Biochemist: A lone tryptophan marks the site on our target, a MOSC domain-containing protein, and the binder is a 63-residue minibinder.

The target sequence is: MRVTGGGNEAIMRTTEIMVEGVYIADTPSTFITRRVGEIDIKLGGIPGDRHFGLLRKADSRQRIYPRGTMIANRRQISIVSVEECTLIAEKLGIPEVCPEWLGANVLVSGLEGFTLLPQGVRLIVPGRVGLICEGENLPCKGPGDVIEQESGIVGTGSRFVRAAKQCRGIVCSVEQEGLLYAGDKLTVVYP

The starting binder is: DPLNEAFIAFQRALKATFKAAGLSLEEYRRARRKLVRAVRRIQAELNGEEPAPEDLEDDSDDD

Computed backbone of the complex, before any changes:
Amino acid sequence: MRVTGGGNEAIMRTTEIMVEGVYIADTPSTFITRRVGEIDIKLGGIPGDRHFGLLRKADSRQRIYPRGTMIANRRQISIVSVEECTLIAEKLGIPEVCPEWLGANVLVSGLEGFTLLPQGVRLIVPGRVGLICEGENLPCKGPGDVIEQESGIVGTGSRFVRAAKQCRGIVCSVEQEGLLYAGDKLTVVYP
Amino acid sequence: DPLNEAFIAFQRALKATFKAAGLSLEEYRRARRKLVRAVRRIQAELNGEEPAPEDLEDDSDDD
Repeated sequence: MRVTGGGNEAIMRTTEIMVEGVYIADTPSTFITRRVGEIDIKLGGIPGDRHFGLLRKADSRQRIYPRGTMIANRRQISIVSVEECTLIAEKLGIPEVCPEWLGANVLVSGLEGFTLLPQGVRLIVPGRVGLICEGENLPCKGPGDVIEQESGIVGTGSRFVRAAKQCRGIVCSVEQEGLLYAGDKLTVVYP
Repeated sequence: DPLNEAFIAFQRALKATFKAAGLSLEEYRRARRKLVRAVRRIQAELNGEEPAPEDLEDDSDDD
């Protein structure tokens, strides 16, 4: 029997979640994503995706900069969860909300309160790919209109922002380049 | 709204029927898209209208 002689090892608080799907927004004129088998994550995000880039224009979410100022892009990857898509659908009273309608790049499962992950949490496949949680992706009118169009249920668009509060997912920046697949496990690492 | 309630119920039944028949979620979603387009076309015809152009509102906040 080998007895570990000890040593000072840091213990990180972690949990695991499942990648249920990966998606890309590569159709001009829409933020709606389409399901793919893999996404190639570079430091600017997903090449070909509408959010790809090292820089982006500041908007109402970065009030310390004038609108249009070129700033570092911290909204490269959009992640939503199965549990929270289900919750939005329940609040809207419709059969489902698809991650594509939310413009998501990654659909995950296995963590209650996914949107409430703190800024700085890492989402990683160890040794392969790493993302930094940059905070809640605040609900806006755009996905509400898509839900109403795609579901055909009148009135869902106007109710979306309230229904999706604190359950619309997170935005991420890329820390380590790599491939991500449906079926991967992501390790959630708290600071 | 009784029409919305009926349409919601129909979509749930369609989803359950596809699952029971061993069809995929993607097949259900394709069928749902066709259904939604057909309903909108019929509604426009009944109102004597052309279908409205489909545009997404400003999605800049999603950036």

How do they meet?

Structural biologist: Every structure and outcome here is predicted from modelled complexes, not measured. The tryptophan is Trp101, and like every residue numbered above 63, it belongs to the target. The binder's first helix lies along target Ser151 to Val154 and reaches Pro95. Its second helix offers Arg29 and Arg32 to target Glu96, with Arg32 also against Trp101, while Val36 and Arg40 meet the stretch from Gln149 to Gly152.

Biochemist: What does R12F do?

Structural biologist: It ranks better and becomes the current lead. In the first helix, binder Arg12 rests only on target Pro95, whereas Phe12 covers Gly93, Ile94 and Pro95. A flat, nonpolar ring probably suits this uncharged stretch of loop better than a flexible, charged chain.

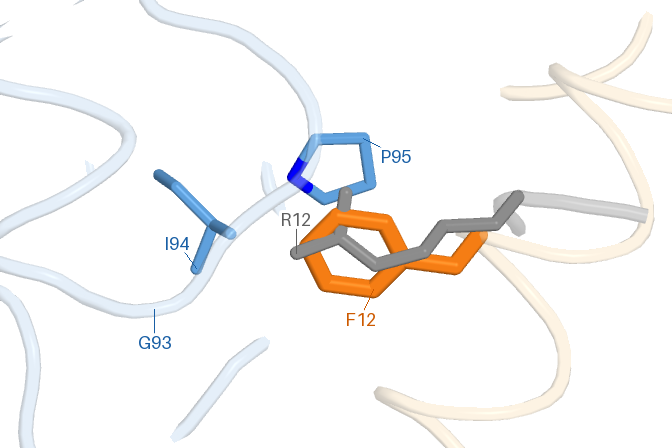
R12F beside target Gly93, Ile94 and Pro95, with the old side chain gray, the new one orange and target residues blue. Only one of the repeated predictions is pictured each time, with dashes for its possible hydrogen bonds; the text counts only contacts that most of the models share.

Biochemist: And N4Q, Q11L and F12R together?

Structural biologist: Predicted affinity is far lower, so the lead stays. Binder Gln4 keeps the hydrogen bond to target Val154's backbone, but Leu11 cannot make Gln11's bond to the Ser151 backbone. Arg12 bonds to the Gly93 backbone while giving up the ring's broad coverage. Undoing R12F likely contributes, though the changes aren't separated.

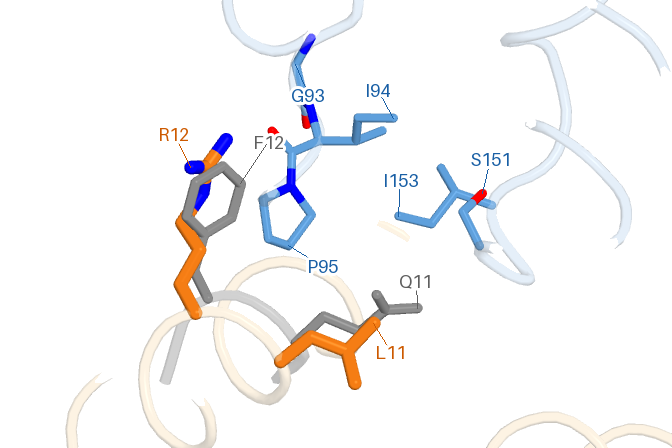
F12R and Q11L with target Gly93, Ile94, Pro95, Ser151 and Ile153.

Biochemist: How about N4I, F7E and E54T?

Structural biologist: That mutant ranks about the same and isn't kept. Binder Ile4 touches target Val154 without the hydrogen bond, Glu7 largely loses Phe7's contact with Gly152, and loop position 54 only grazes Gln149 either way. Those lost interactions may be dispensable, but the binder also shifts on the target, which clouds the comparison.

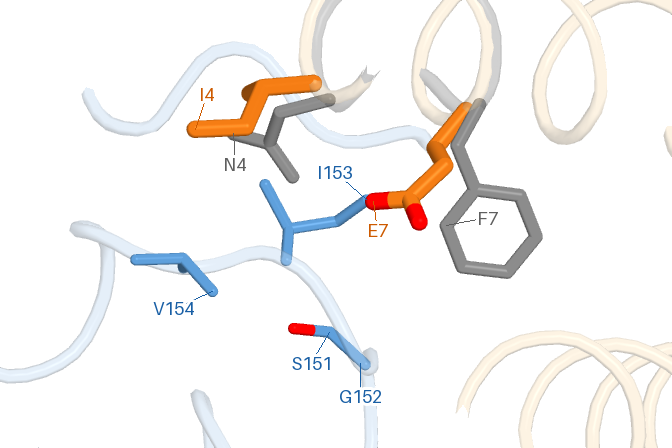
N4I and F7E with target Ser151 through Val154.

Biochemist: What about N4W alone?

Structural biologist: It is computed to be unfavorable, so Asn4 stays. Binder Trp4 still lies against target Val154 but loses the backbone hydrogen bond. Since the Ile4 mutant loses that too without a net penalty, the indole's bulk may be the greater problem.

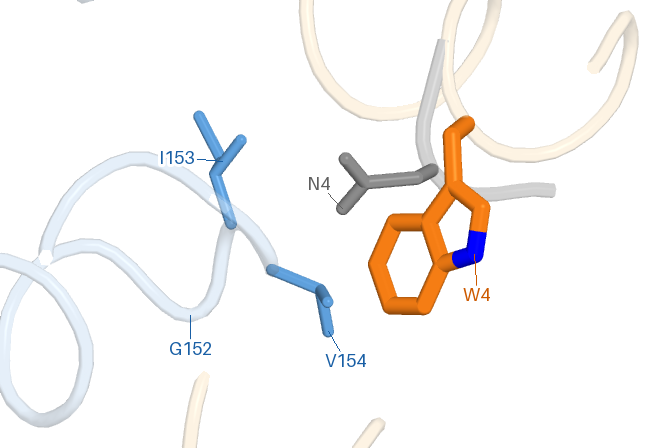
N4W with target Gly152, Ile153 and Val154.

Biochemist: What happens with S24P and Y28F?

Structural biologist: The modelled interface improves, making this the current lead. In the second helix, binder Tyr28 only brushes target Pro95 and Glu96, while Phe28 settles against Glu96, as do Arg29 and Arg32. Position 24 sits in a loop with no lasting target contact. Removing the hydroxyl may allow a closer fit, and proline may stiffen the loop, but neither can take sole credit.

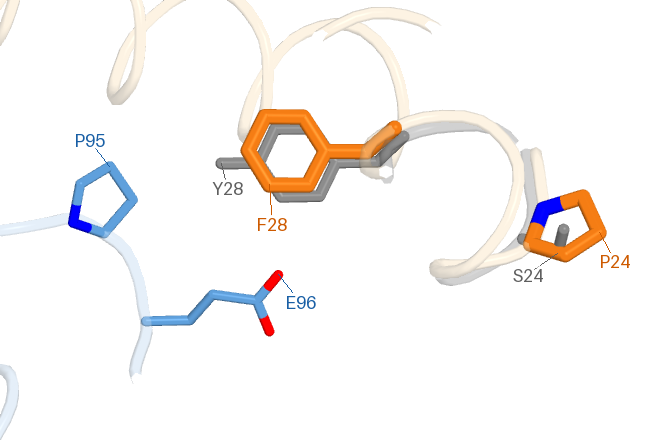
Y28F and S24P with target Pro95 and Glu96.

Biochemist: And V36K?

Structural biologist: It ranks worse and is dropped. Binder Lys36 keeps valine's contact with target Gly152 and adds a hydrogen bond to the Gln149 backbone. However, binder Arg40, a turn along the helix, loses its bond to the Glu148 backbone and its contact with Gln149. The long, positive lysine seems to compete with its neighbour.

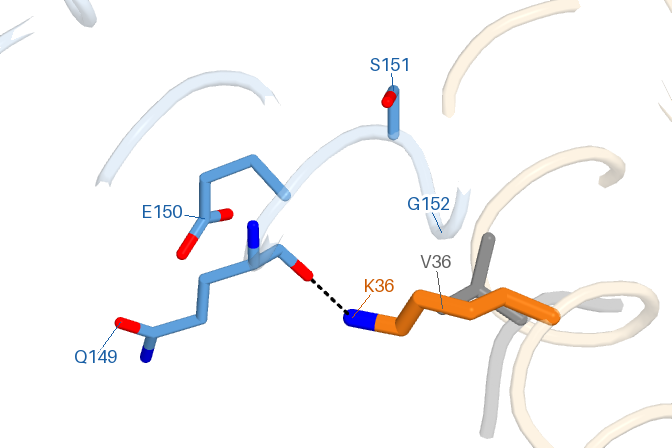
V36K with target Gln149 through Gly152.

Biochemist: How do L25Y, R29H and V36L fare?

Structural biologist: By the model, this mutant is far less likely to bind, and the lead stands. No reliable placement emerges, so I can't describe new contacts. In the lead, binder Leu25 skims target Glu96, Arg29 forms a salt bridge with it and touches Cys98, and Val36 meets Gly152. Losing the charge or crowding the surface could each hurt.

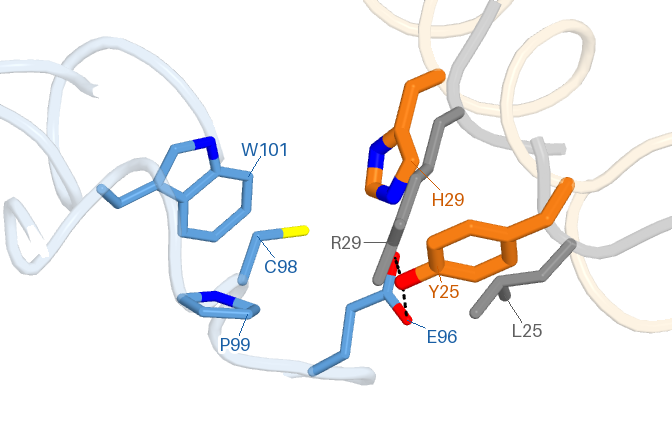
R29H and L25Y with target Glu96, Cys98, Pro99 and Trp101.

Biochemist: What of L35A, Q43R and E57K?

Structural biologist: Predicted affinity is higher, and all three enter the current lead. None of the old residues touches the target consistently, and of the new ones only Arg43 grazes Val154. Elsewhere, binder Phe7 gains contact with target Ile153 as Gln11 loses it, Val36 reaches Ser151, and Arg40 hydrogen-bonds to Gln149. The benefit may be indirect; the contacts don't reveal which change supplies it.

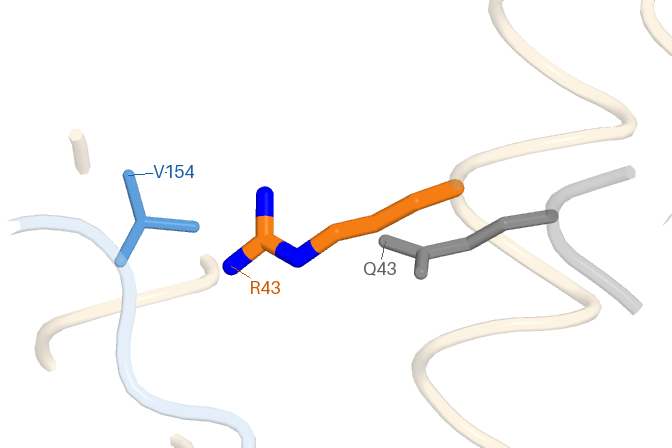
Q43R with target Val154.

Biochemist: And I8M with F12I?

Structural biologist: The modelled interface deteriorates, so neither is kept. Binder Met8 retains contact with target Ile153 and adds Gly93, but Ile12 reaches only Pro95, leaving Gly93 and Ile94. Binder Arg29 also loses Cys98. A branched side chain probably covers the loop less well than a ring, although methionine may share the blame.

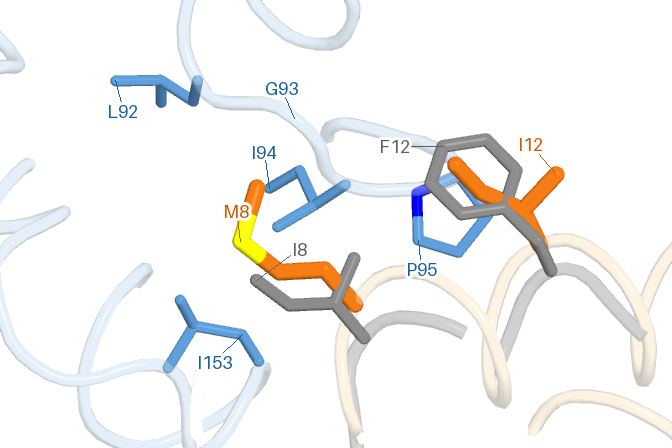
F12I and I8M with target Leu92 through Pro95 and Ile153.

Biochemist: What does N4Q do by itself?

Structural biologist: The ranking is essentially unchanged, and Asn4 remains. Both amides lie against target Ile153 and Val154 and bond to the latter's backbone, though binder Phe7 loses Gly152. This suggests the earlier fall with N4Q, Q11L and F12R comes mainly from the other two changes.

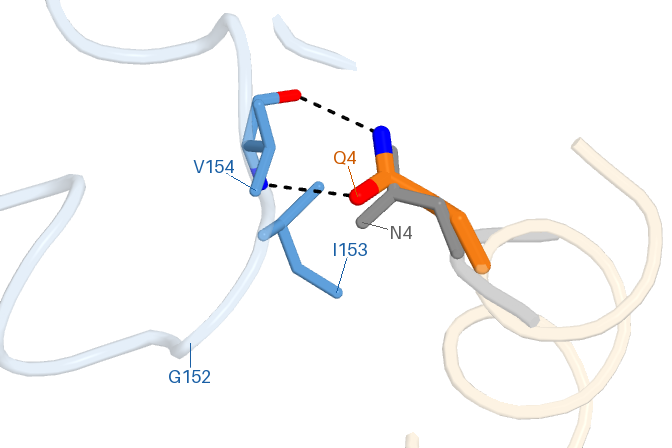
N4Q with target Gly152, Ile153 and Val154.

Biochemist: How about N4Y, Q11W and F12W?

Structural biologist: They are computed to be strongly unfavorable and are set aside. The model finds no dependable arrangement for this complex. In the lead, binder Asn4 and Gln11 bond to the target backbone while Phe12 covers Gly93 to Pro95. Three larger rings on one helix face may simply not fit.

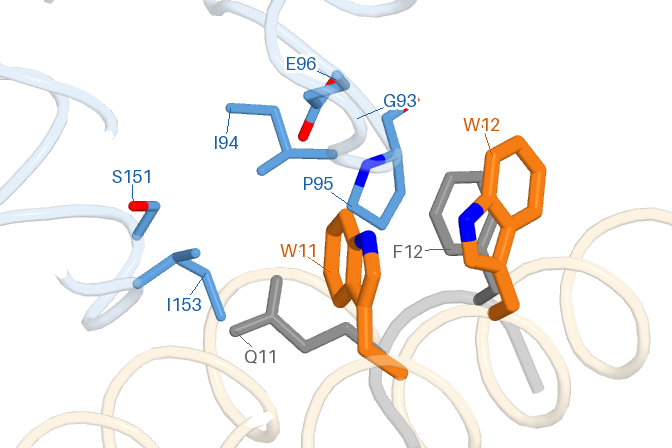
F12W and Q11W, laid onto the earlier design's pose, with target Gly93 through Glu96, Ser151 and Ile153.

Biochemist: And F7T?

Structural biologist: Predicted affinity is about level, and the lead keeps Phe7. That binder ring rests on target Gly152 and Ile153, which the smaller Thr7 scarcely reaches, and Arg40 loses its bond to Gln149. Apparently the ring contributes little despite its visible contacts.

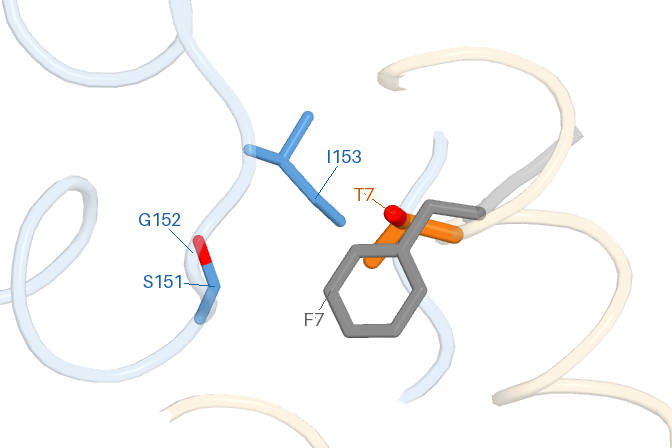
F7T with target Ser151, Gly152 and Ile153.

Biochemist: What follows from R29H and R32Q?

Structural biologist: The mutant ranks far worse and is discarded. Both arginine salt bridges to target Glu96 disappear. Binder His29 still hydrogen-bonds to Glu96 and touches Cys98, but Gln32 hardly reaches Trp101. Binder Lys15 picks up a salt bridge to Glu96 without rescuing the result. Largely neutral side chains seem poor substitutes for paired arginines around this carboxylate.

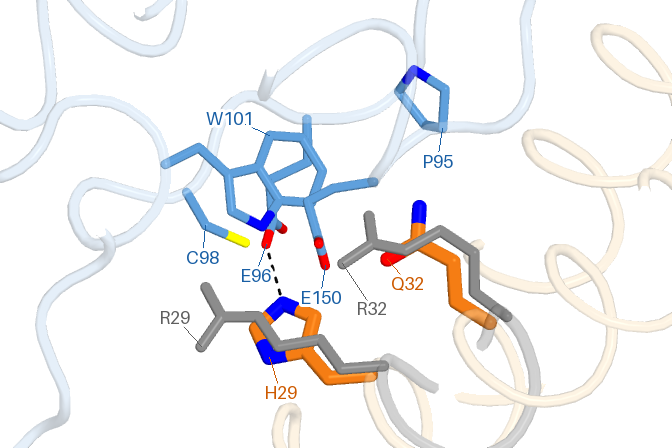
R29H and R32Q with target Pro95, Glu96, Cys98, Trp101 and Glu150.

Biochemist: What about N4M, K15F and V36S?

Structural biologist: Binding is much less likely, by the model, so the lead holds. The predicted placement is too uncertain to read. The new side chains can't reproduce binder Asn4's and Lys15's hydrogen bonds to the backbone of target Val154 and Pro95, and serine offers less nonpolar surface to Ser151 and Gly152. Which matters most is unresolved.

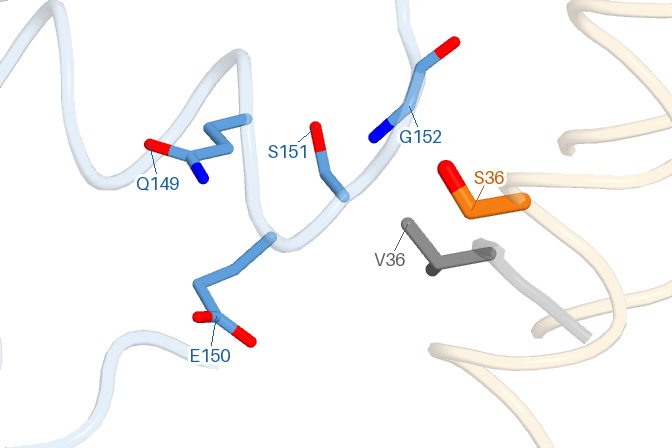
V36S with target Gln149 through Gly152.

Biochemist: And F12Y with F28N?

Structural biologist: Predicted affinity is much lower, and neither change is carried forward. There is no trustworthy complex to inspect. Binder Tyr12 adds a hydroxyl to the ring covering target Gly93 to Pro95, which could be costly to bury. Phe28 only brushes Pro95 and Glu96 in this lead, but might support the binder's fold in a way asparagine can't.

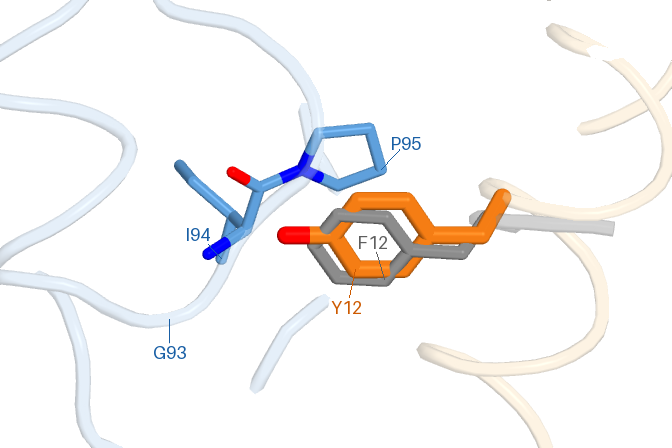
F12Y with target Gly93, Ile94 and Pro95.

Biochemist: How does I8V compare?

Structural biologist: It is computed to be roughly neutral, and Ile8 stays. Binder Val8 still contacts target Ile153, although Val36 loses Ser151. This nonpolar contact appears to tolerate a side chain one carbon smaller.

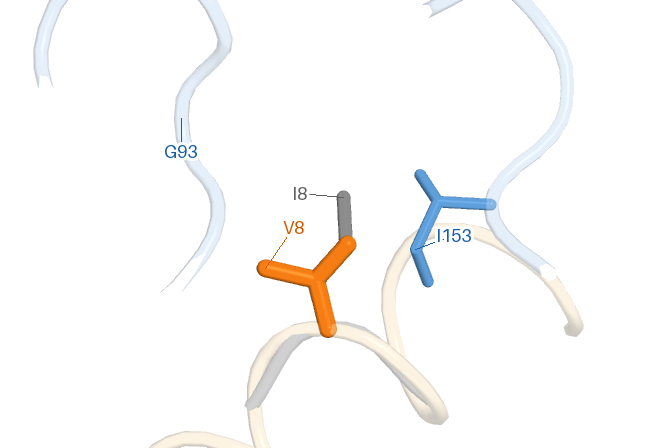
I8V with target Gly93 and Ile153.

Biochemist: And Q11S?

Structural biologist: It ranks alongside the lead without replacing it. Binder Ser11 keeps contact with target Pro95 but loses the bond to Ser151's backbone. Meanwhile, binder Lys15 settles against Pro95 and Arg43 bonds to the Gly152 backbone. Either these compensate, or the original bond is worth little.

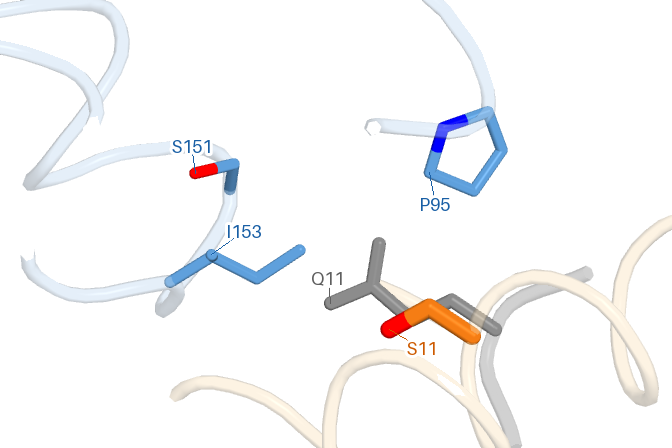
Q11S with target Pro95, Ser151 and Ile153.

Biochemist: What do R29H and R32I do?

Structural biologist: They rank far worse, leaving the lead in place. The model can't position this mutant with confidence. Both binder arginines that pair with target Glu96 are gone, and nonpolar isoleucine offers that carboxylate nothing. As with R29H and R32Q, lost charge pairing is the likely cause, though neither position is tested alone.

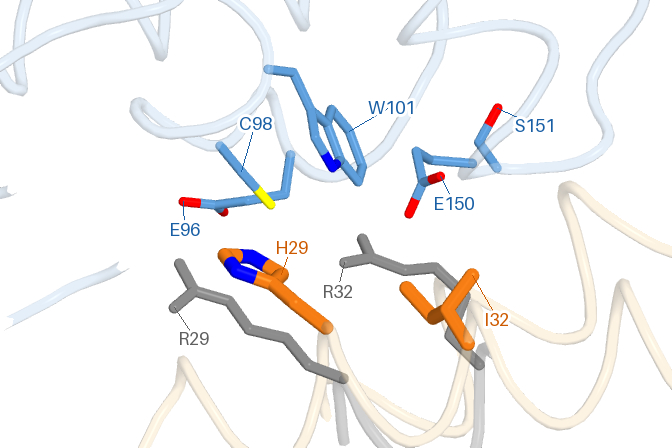
R29H and R32I with target Glu96, Cys98, Trp101, Glu150 and Ser151.

Biochemist: Which design is best overall?

Structural biologist: The one carrying R12F, S24P, Y28F, L35A, Q43R and E57K. It ranks far better than the start, and its interface is confidently predicted.

Its sequence is: DPLNEAFIAFQFALKATFKAAGLPLEEFRRARRKAVRAVRRIRAELNGEEPAPEDLKDDSDDD

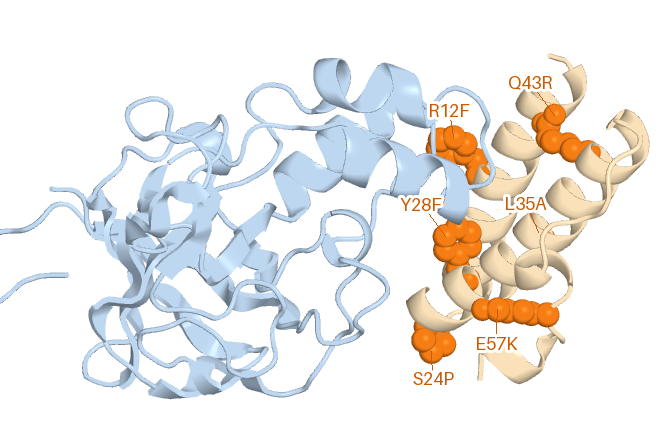
The whole final complex, with the target pale blue, the binder pale orange and side chains that differ from the start as orange spheres.

Biochemist: So what does this target want from a binder?

Structural biologist: The predictions favor two anchors. One is phenylalanine at binder position 12, spread over target Gly93, Ile94 and Pro95. The other is arginine at 29 and 32, pairing with Glu96 and resting on Cys98 and Trp101. Around them, they favor compact valine at 36 against Gly152, isoleucine or valine at 8 against Ile153, and a modest side chain such as asparagine or glutamine at 4. Binder Lys15 and Arg40 add hydrogen bonds, while positions 7 and 11 accept smaller polar residues. Pro24 with Phe28, and Ala35 with Arg43 and Lys57, are supported only as groups.

The predictions disfavor replacing the arginine pair, tryptophan at 4, lysine at 36 and several enlarged rings on the first helix. Every mutant that gives up Phe12 also ranks worse, though always alongside other changes.